# Redesigning a binder's contact surface, one candidate at a time

The target is zymogen granule membrane protein 16-like from the opossum *Monodelphis domestica*.

Target sequence: MLALALLALLCVSAESVQPRESSYNGEYGGEGGEPFSHSGNQLDGPITAIRIRVNRYYIVGLQVRYGKEWSNYVGGSQGNLEEILLFPGESIIHVSGRYKYHVLQLVFVTDMGRYLLFGKATGTSFNAAPLYPNTVLRFLSGRSGSLINAIGFHWDAYPQ

Starting binder sequence: MQEIDLKTFEVEFEGEKYTLQIFRLGRGPNLRITPVDDPDRSLTIPLTQDELEKLLATTDLDEALRILELLEHEYPFYFFDFFRRNRRRRRRR

In silico complex, binder last:
């Protein structure tokens, strides 16, 4: 009787207990623009490529590839567009950058020691990293208009 | 942190000219591909050590084009999306 009840409790506890793995950093930037979120896009897979549009002063726009599918483009249309691919299975583990009323610089760091650098080192610095071990950048959110006004970073376990 | 340029050259691929930059940023070697006729767009592909060594060793544009053809076979969706949009945009100007 007691041993069966204890086994049932242990089974239920093991199945219902999950380590906490999600975390968020942000929002970095100003208060203007319209909100965007790639929360739904993460269902298509891990981040596999990043497009950033930059001009002389600003991060103008962005688009992210999740698995095989691109997010909608957000931000403005003026500036140079740079697309950077990741290796299969490569993950972003840290982001740093700069902002004022808008996002000015983004630097992504990967678990293969690669850097993805956009924009210029001016403005207020930030550093974004996951709260929990063994988690990676899963999706972005922020605010945009004719530029990227603000950005936030969502960390979780690599998708299985 | 700054890019460390290793090699830069120009190739013609399927009738279009491209600037190819081999560089490091952090530990990772990269190939940046920029259409000469649309320099406001670039595509950066990560390189393996083997690909880096082959690209750095070549002094022959034909061998560089062969390496680019192999990369196109490895990343067909990226090359198709990047280069086809560039060609369509150019024709509509």
């Amino acid at each position: 009787m007691l041993a069966l009840a204890l086994l049932a409790l242990l089974c239920v506890s093991a199945e219902s207990v999950q380590p906490r793995e999600s975390s968020y950093n942000g929002e970095y930037g100003g208060e203007g623009g319209e909100p965007f979120s790639h929360s739904g896009n993460q269902l298509d897979g891990p981040i596999t490529a990043i497009r950033i549009r930059v001009n002389r002063y600003y991060i103008v726009g962005l688009q992210v590839r999740y698995g095989k599918e691109w997010s909608n483009y957000v931000g403005g249309s003026q500036g140079n567009l740079e697309e950077i691919l990741l290796f299969p299975g490569e993950s972003i583990i840290h982001v740093s950058g700069r902002y004022k009323y808008h996002v000015l610089q983004l630097v992504f760091v990967t678990d293969m020691g690669r850097y993805l650098l956009f924009g210029k080192a001016t403005g207020t610095s930030f550093n974004a990293a996951p709260l929990y071990p063994n988690t990676v950048l899963r999706f972005l959110s922020g605010r945009s208009g004719s530029l990227i006004n603000a950005i936030g970073f969502h960390w979780d376990a690599y998708p299985q | 942190m700054q890019e460390i340029d290793l090699k830069t050259f120009e190739v013609e691929f399927e009738g279009e000219k491209y600037t190819l930059q081999i560089f490091r940023l952090g530990r990772g070697p990269n190939l940046r591909i920029t259409p000469v006729d649309d320099p406001d767009r670039s595509l950066t592909i990560p390189l393996t050590q083997d690909e880096l060594e082959k690209l750095l060793a070549t002094t022959d544009l034909d061998e560089a084009l062969r390496i680019l053809e192999l990369l196109e076979h490895e990343y067909p969706f990226y090359f198709f999306d990047f280069f086809r949009r560039n060609r369509r945009r150019r024709r509509r100007r």

Every structure and every binding effect described here was calculated by computer; none was measured in a lab.

## 1. Arg27→Gln, Asp40→Ala and Arg85→Met

There is reason to expect that Arg27→Gln, Asp40→Ala and Arg85→Met together make binding to the target much weaker than in the running best, here the starting design. That design stays in place. Loop residue 27 goes from brushing the target's Gly113 to a backbone H-bond with it, and residue 40 keeps its backbone H-bond to the target's Leu81. In helix 3, Arg85 sits near the target's Arg51, a like-charge clash that Met removes, along with any steady contact. These contacts don't explain so large a predicted drop.

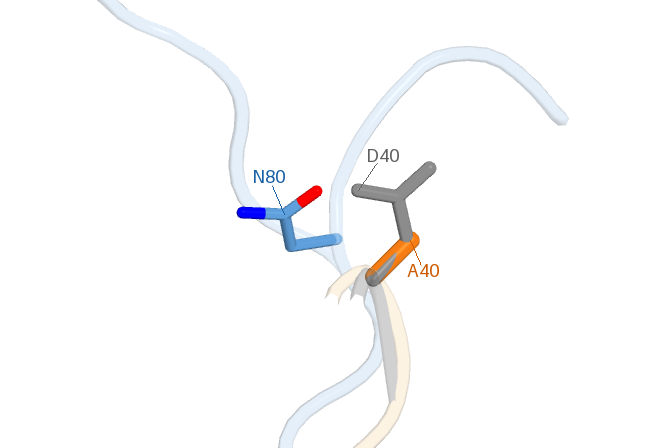
Asp40→Ala near the target's Asn80, with the old side chain in gray, the new one in orange and the target in blue. In every panel, a dashed line is a polar contact in that particular model; only those that persist from model to model count as bonds in the text.

## 2. Asp5→Glu, Arg27→Asp and Ile45→Val

Think of Asp5→Glu, Arg27→Asp and Ile45→Val as a large predicted downgrade to binding, so the starting design remains the running best. Asp5, in strand 1, has no steady target contact to begin with. Arg27 only grazes Gly113, and Ile45, in strand 4, only grazes the target's Leu85. The model finds no dependable docked arrangement for this candidate, so its new contacts can't be read. Arg27→Asp does reverse a charge, but nothing here shows which mutation matters.

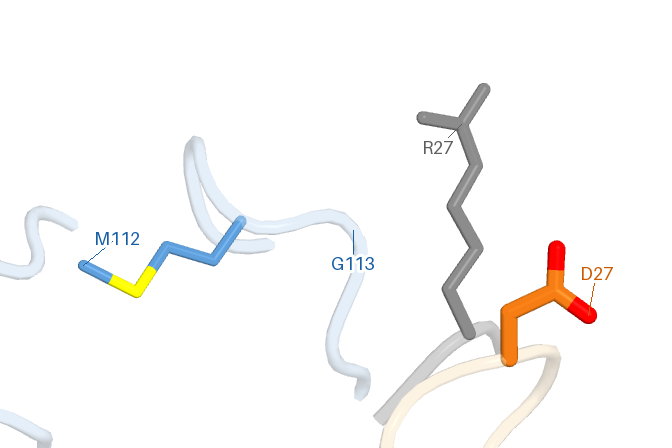
Arg27→Asp beside the target's Met112 and Gly113, with the variant laid onto the earlier design's pose.

## 3. Met1→Pro, Arg41→Lys and Leu43→Val

With Met1→Pro, Arg41→Lys and Leu43→Val, the binder is predicted to hold the target far less tightly, and the running best is unchanged. Residue 1 still rests against the target's Tyr115, and residue 41 still only skims Leu81. The visible change is in strand 4: Leu43 lies snugly against the target's Glu83 and Leu85, while Val43 makes only slight contact with them. The likely reason is size, since Val is smaller than Leu. The binder's Tyr78 also loses its H-bond to the target's Arg65, so the blame may be shared.

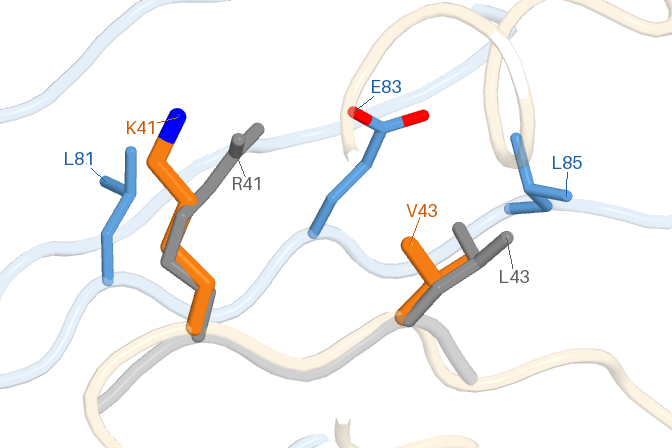
Leu43→Val and Arg41→Lys facing the target's Leu81, Glu83 and Leu85.

## 4. Asp40→Gly, Arg41→Ser and Tyr78→Pro

Benchmarked against the running best, the variant with Asp40→Gly, Arg41→Ser and Tyr78→Pro is predicted to rank higher for binding, and becomes the new running best. Gly40 keeps the backbone H-bond to Leu81, and Ser41 touches that residue as lightly as Arg41 did. In helix 3, Tyr78 gives up its contacts with the target's Ala49, Arg65 and Leu85, including an H-bond to Arg65. Pro78 makes no steady contact of its own. In exchange, the binder's Phe77 now covers Arg65 and Leu85, and Ile45 settles against Leu85. Perhaps these nonpolar contacts repay the loss; the three mutations can't be separated.

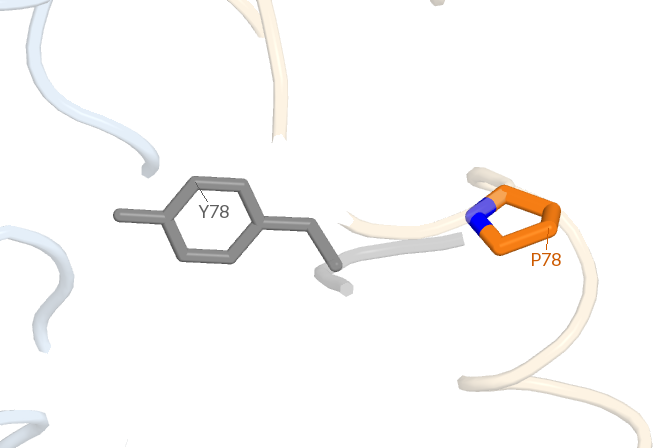
Tyr78→Pro in helix 3, with the old binder laid onto the new pose and no target residue close enough to be drawn.

## 5. Arg32→Trp, Phe77→Ile and Phe79→Met

There is reason to expect that Arg32→Trp, Phe77→Ile and Phe79→Met make binding much weaker, so the design carrying Gly40, Ser41 and Pro78 is kept. Arg32, in strand 3, forms a salt bridge with the target's Glu82. In helix 3, Phe77 covers Arg65 and Leu85, and Phe79 also meets Leu85. The model offers no trustworthy pose for the variant. One plausible factor is charge: Trp is uncharged and cannot replace Arg's salt bridge.

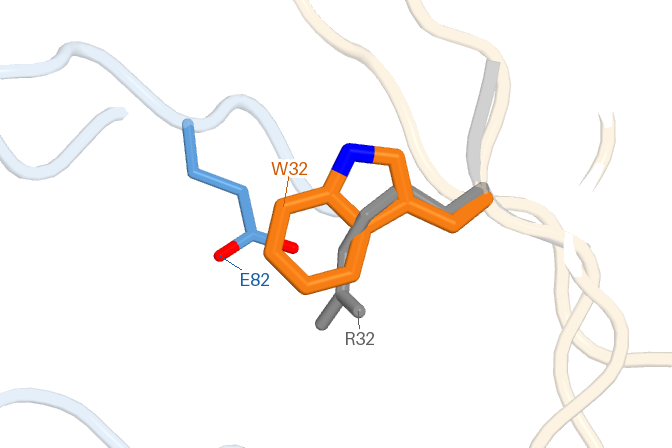
Arg32→Trp beside the target's Glu82, with the variant laid onto the earlier design's pose.

## 6. Leu25→Ala, Arg32→Ile and Tyr75→Lys

Think of Leu25→Ala, Arg32→Ile and Tyr75→Lys as a steep predicted downgrade to binding; the running best stands. Leu25, in strand 2, rests on Tyr115, Arg32 pairs with Glu82, and Tyr75, in a loop, lies against Leu85. No reliable pose emerges after the change. A fair inference is that the candidate gives up too much at once: Ala is much smaller than Leu, Ile has no charge for Glu82, and Lys brings a charge to a greasy neighbor.

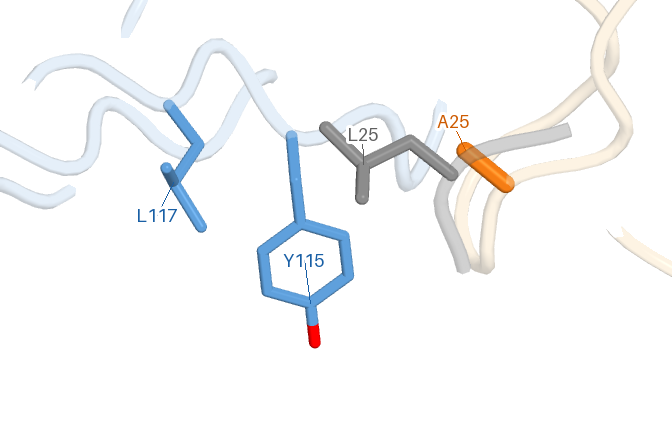
Leu25→Ala near the target's Tyr115 and Leu117, with the variant laid onto the earlier design's pose.

## 7. Met1→Val and Gly26→Pro

With Met1→Val and Gly26→Pro, the binder is predicted to hold the target far less tightly, and the running best is not replaced. Both positions are in loops near Tyr115: Met1 lies against it, while Gly26 just grazes it. The model can't place the variant with any certainty. Gly is the most flexible residue and Pro the most rigid, so the loop may no longer take its former shape, though the shorter Val1 could contribute too.

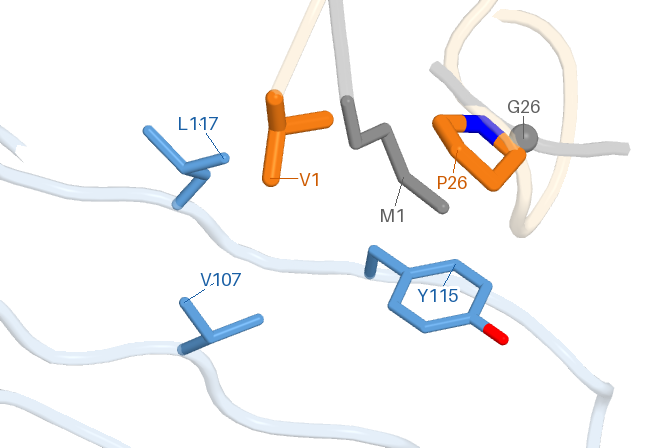
Met1→Val and Gly26→Pro near the target's Val107, Tyr115 and Leu117, with the variant laid onto the earlier design's pose.

## 8. Met1→Leu, Arg32→Val and Phe82→Tyr

Benchmarked against the running best, the variant with Met1→Leu, Arg32→Val and Phe82→Tyr is predicted to rank far lower for binding and is dropped. Met1 meets Tyr115, Arg32 pairs with Glu82, and Phe82, in helix 3, nestles among the target's Arg51, Leu81 and Glu83. The variant's pose is too uncertain to interpret. As with Trp32 and Ile32, an uncharged Val32 can't form a salt bridge with Glu82, which may be part of the problem.

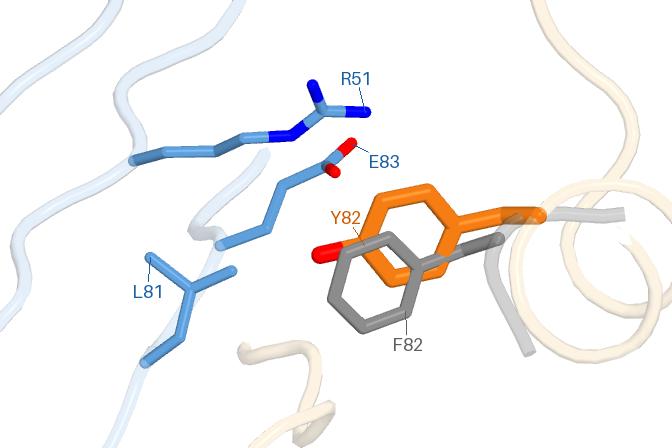
Phe82→Tyr among the target's Arg51, Leu81 and Glu83, with the variant laid onto the earlier design's pose.

## 9. Gly40→Lys and Leu43→Asn

There is reason to expect that Gly40→Lys and Leu43→Asn make binding much weaker, and the running best holds its place. Gly40 sits in a loop and offers its backbone to Leu81; Leu43 lies against Glu83 and Leu85. Once more, the variant has no dependable pose. Polar Asn is probably a poorer neighbor for Leu85 than greasy Leu, but Lys40 changes at the same time and may matter as much.

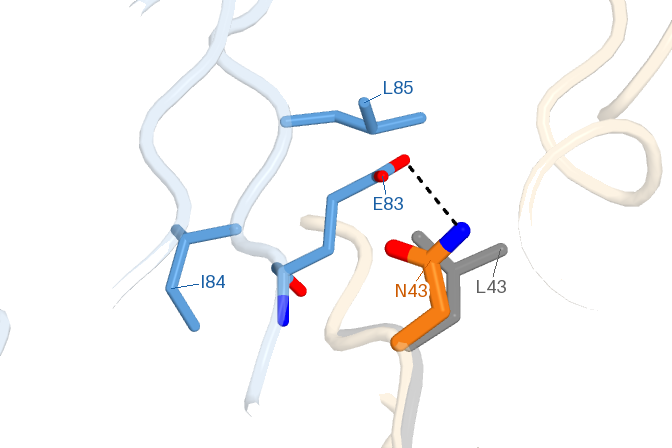
Leu43→Asn facing the target's Glu83, Ile84 and Leu85.

## 10. Tyr75→Phe and Phe77→Leu

Think of Tyr75→Phe and Phe77→Leu as a large predicted downgrade to binding, leaving the running best as it was. Tyr75 lies against Leu85, and Phe77 covers both Leu85 and Arg65. Phe75 keeps the aromatic ring but loses the hydroxyl; Leu77 stays greasy but loses the ring. Both look like modest swaps, and without a clear pose for the variant, the contacts don't explain the size of the effect.

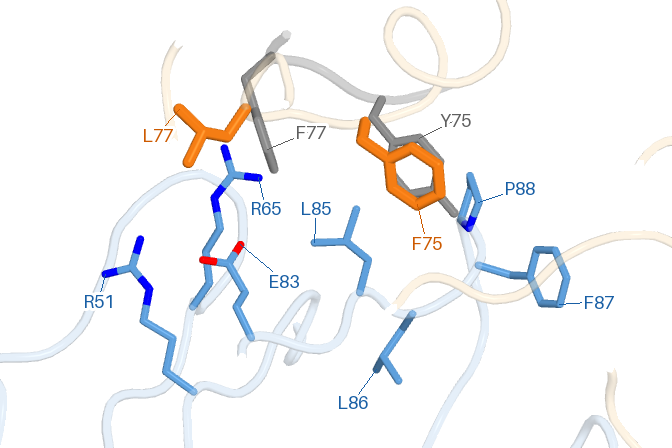
Tyr75→Phe and Phe77→Leu near target residues including Arg65, Leu85 and Pro88, with the variant laid onto the earlier design's pose.

## 11. Ile22→Val and Gly28→Asn

With Ile22→Val and Gly28→Asn, the binder is predicted to hold the target more tightly, and this candidate becomes the running best. Residue 22, in strand 2, has no steady target contact before or after. Residue 28, in strand 3, does change: Gly28 merely grazes the target's Arg114, while Asn28 lies firmly against it. Gly has no side chain to offer, so the added polar surface is the likelier source of the gain, although Val22 comes along with it.

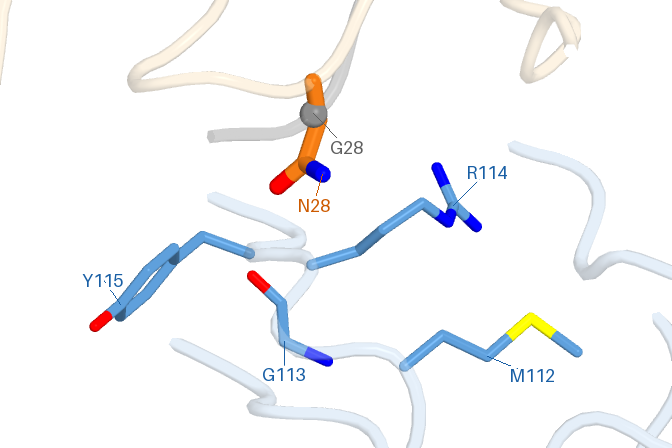
Gly28→Asn beside the target's Met112, Gly113, Arg114 and Tyr115.

## 12. Ser42→His, Thr44→Val and Glu74→Ile

Benchmarked against the running best, the variant with Ser42→His, Thr44→Val and Glu74→Ile is predicted to rank far lower for binding, and is not carried forward. Ser42 and Thr44 are in strand 4, whose backbone H-bonds to Leu81, Glu83 and Leu85 line the binder up with the target. Thr44 also H-bonds to Glu82 and touches Ile84. Glu74, in helix 2, only grazes the target's Pro88. The variant's pose is unclear, but Val lacks the hydroxyl that lets Thr H-bond to Glu82, a possible part of the loss.

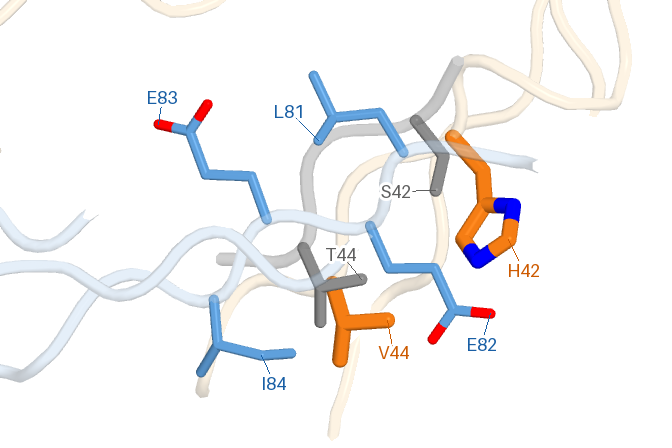
Thr44→Val and Ser42→His along the target's Leu81, Glu82, Glu83 and Ile84.

## 13. Asn28→Gly, Glu51→Gln and Glu74→Leu

There is reason to expect that Asn28→Gly, Glu51→Gln and Glu74→Leu make binding much weaker, so Asn28 stays in the running best. Residue 51, in helix 1, has no steady target contact either way, and residue 74 continues to skim Pro88. Gly28 slips back to grazing Gly113 and Arg114, which fits the idea that a side chain is useful here. Farther off, Pro76 loses its contact with the target's Lys68 and Phe82 its contact with Arg51, so position 28 may not be the whole story.

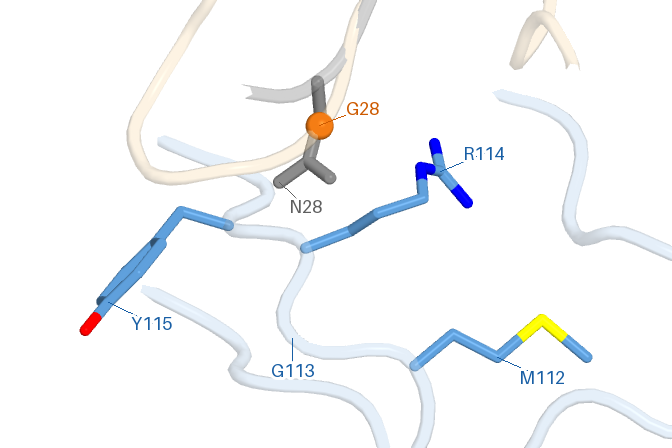
Asn28→Gly beside the target's Met112, Gly113, Arg114 and Tyr115.

## 14. Ile45→Val, Thr59→Asp and Phe77→Glu

Think of Ile45→Val, Thr59→Asp and Phe77→Glu as a predicted upgrade to binding, and as the new running best. Val45 still lies against Leu85, and loop residue 59 has no steady target contact before or after. Phe77 rests on Arg65; Glu77 forms a salt bridge with that Arg and also reaches Lys68. Negative Glu suits two positive neighbors, a likely reason for the gain. There are trade-offs: Asp81 now pairs with Arg51 and Pro78 touches Arg65 and Leu85, but Arg32 loses its salt bridge with Glu82.

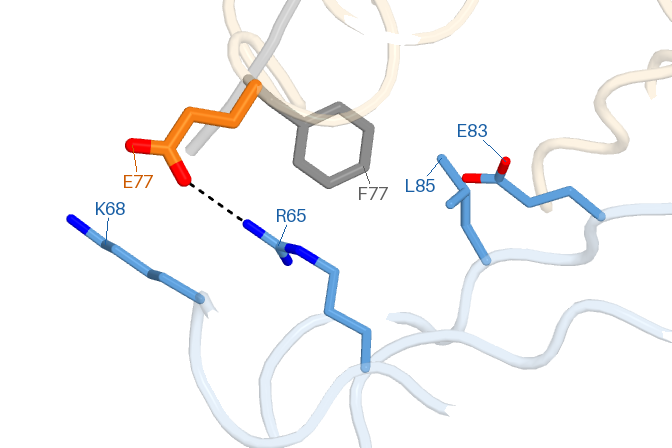
Phe77→Glu near the target's Arg65, Lys68, Glu83 and Leu85.

## 15. Leu25→Ile, Leu65→Asn and Asp81→Glu

With Leu25→Ile, Leu65→Asn and Asp81→Glu, the binder is predicted to hold the target about as tightly as before, so the running best is retained. Ile25 keeps Tyr115 and adds Leu117. Residue 65, in helix 2, has no steady target contact. Glu81 keeps the salt bridge with Arg51 and adds an H-bond to the target's Trp70. Elsewhere, Arg32 regains its salt bridge with Glu82 while Arg85 loses one with Glu83. Gains and losses may roughly cancel.

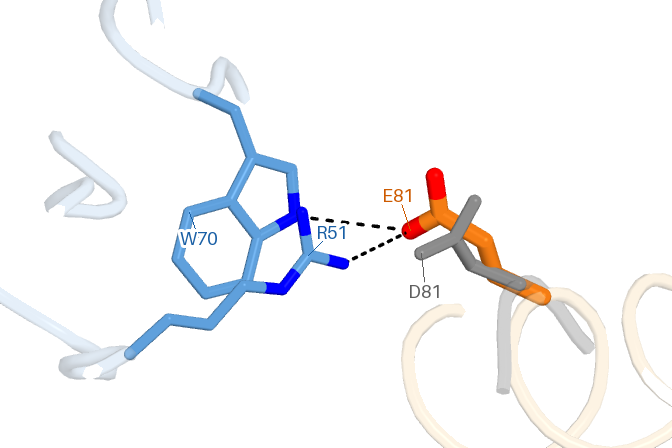
Asp81→Glu beside the target's Arg51 and Trp70.

## The final design

The overall best is the candidate from trial 14, predicted to bind far better than the starting design. It carries Ile22→Val, Gly28→Asn, Asp40→Gly, Arg41→Ser, Ile45→Val, Thr59→Asp, Phe77→Glu and Tyr78→Pro.

Final binder sequence: MQEIDLKTFEVEFEGEKYTLQVFRLGRNPNLRITPVDDPGSSLTVPLTQDELEKLLATDDLDEALRILELLEHEYPEPFFDFFRRNRRRRRRR

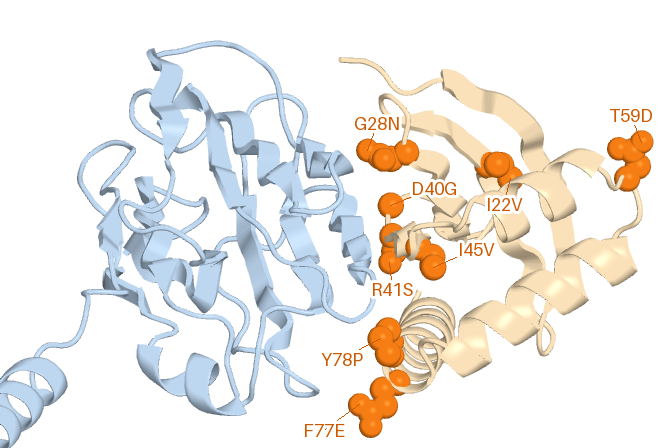
The whole final complex, with the target in pale blue, the binder in pale orange and the side chains that differ from the start as orange spheres.

## What this target wants from a binder

The predictions favor a binder strand, residues 42 to 46, that pairs backbone to backbone with the target's Leu81, Glu83 and Leu85. Within it, position 43 seems to want a full-sized greasy Leu: Val and Asn both appear in losing candidates. Position 45 is less clear, since Val appears in both a losing and a winning one. Next to the strand, Gly40 belongs to a winning set, while Ala and Lys there belong to losing ones.

Around Tyr115, greasy side chains at positions 1 and 25 look suitable, with Leu and Ile about equally good at 25. Near Arg114, Asn28 looks better than Gly. Facing Arg65 and Lys68, a negative Glu77 looks promising, as does an acid at 81 to pair with Arg51.

The predictions advise caution about uncharged residues at position 32, opposite Glu82, although the final design does without that salt bridge. They also caution against Pro at 26 and changes to Tyr75. Nearly all these mutations were tried in groups, so each lesson is a lead to test alone, not a settled rule.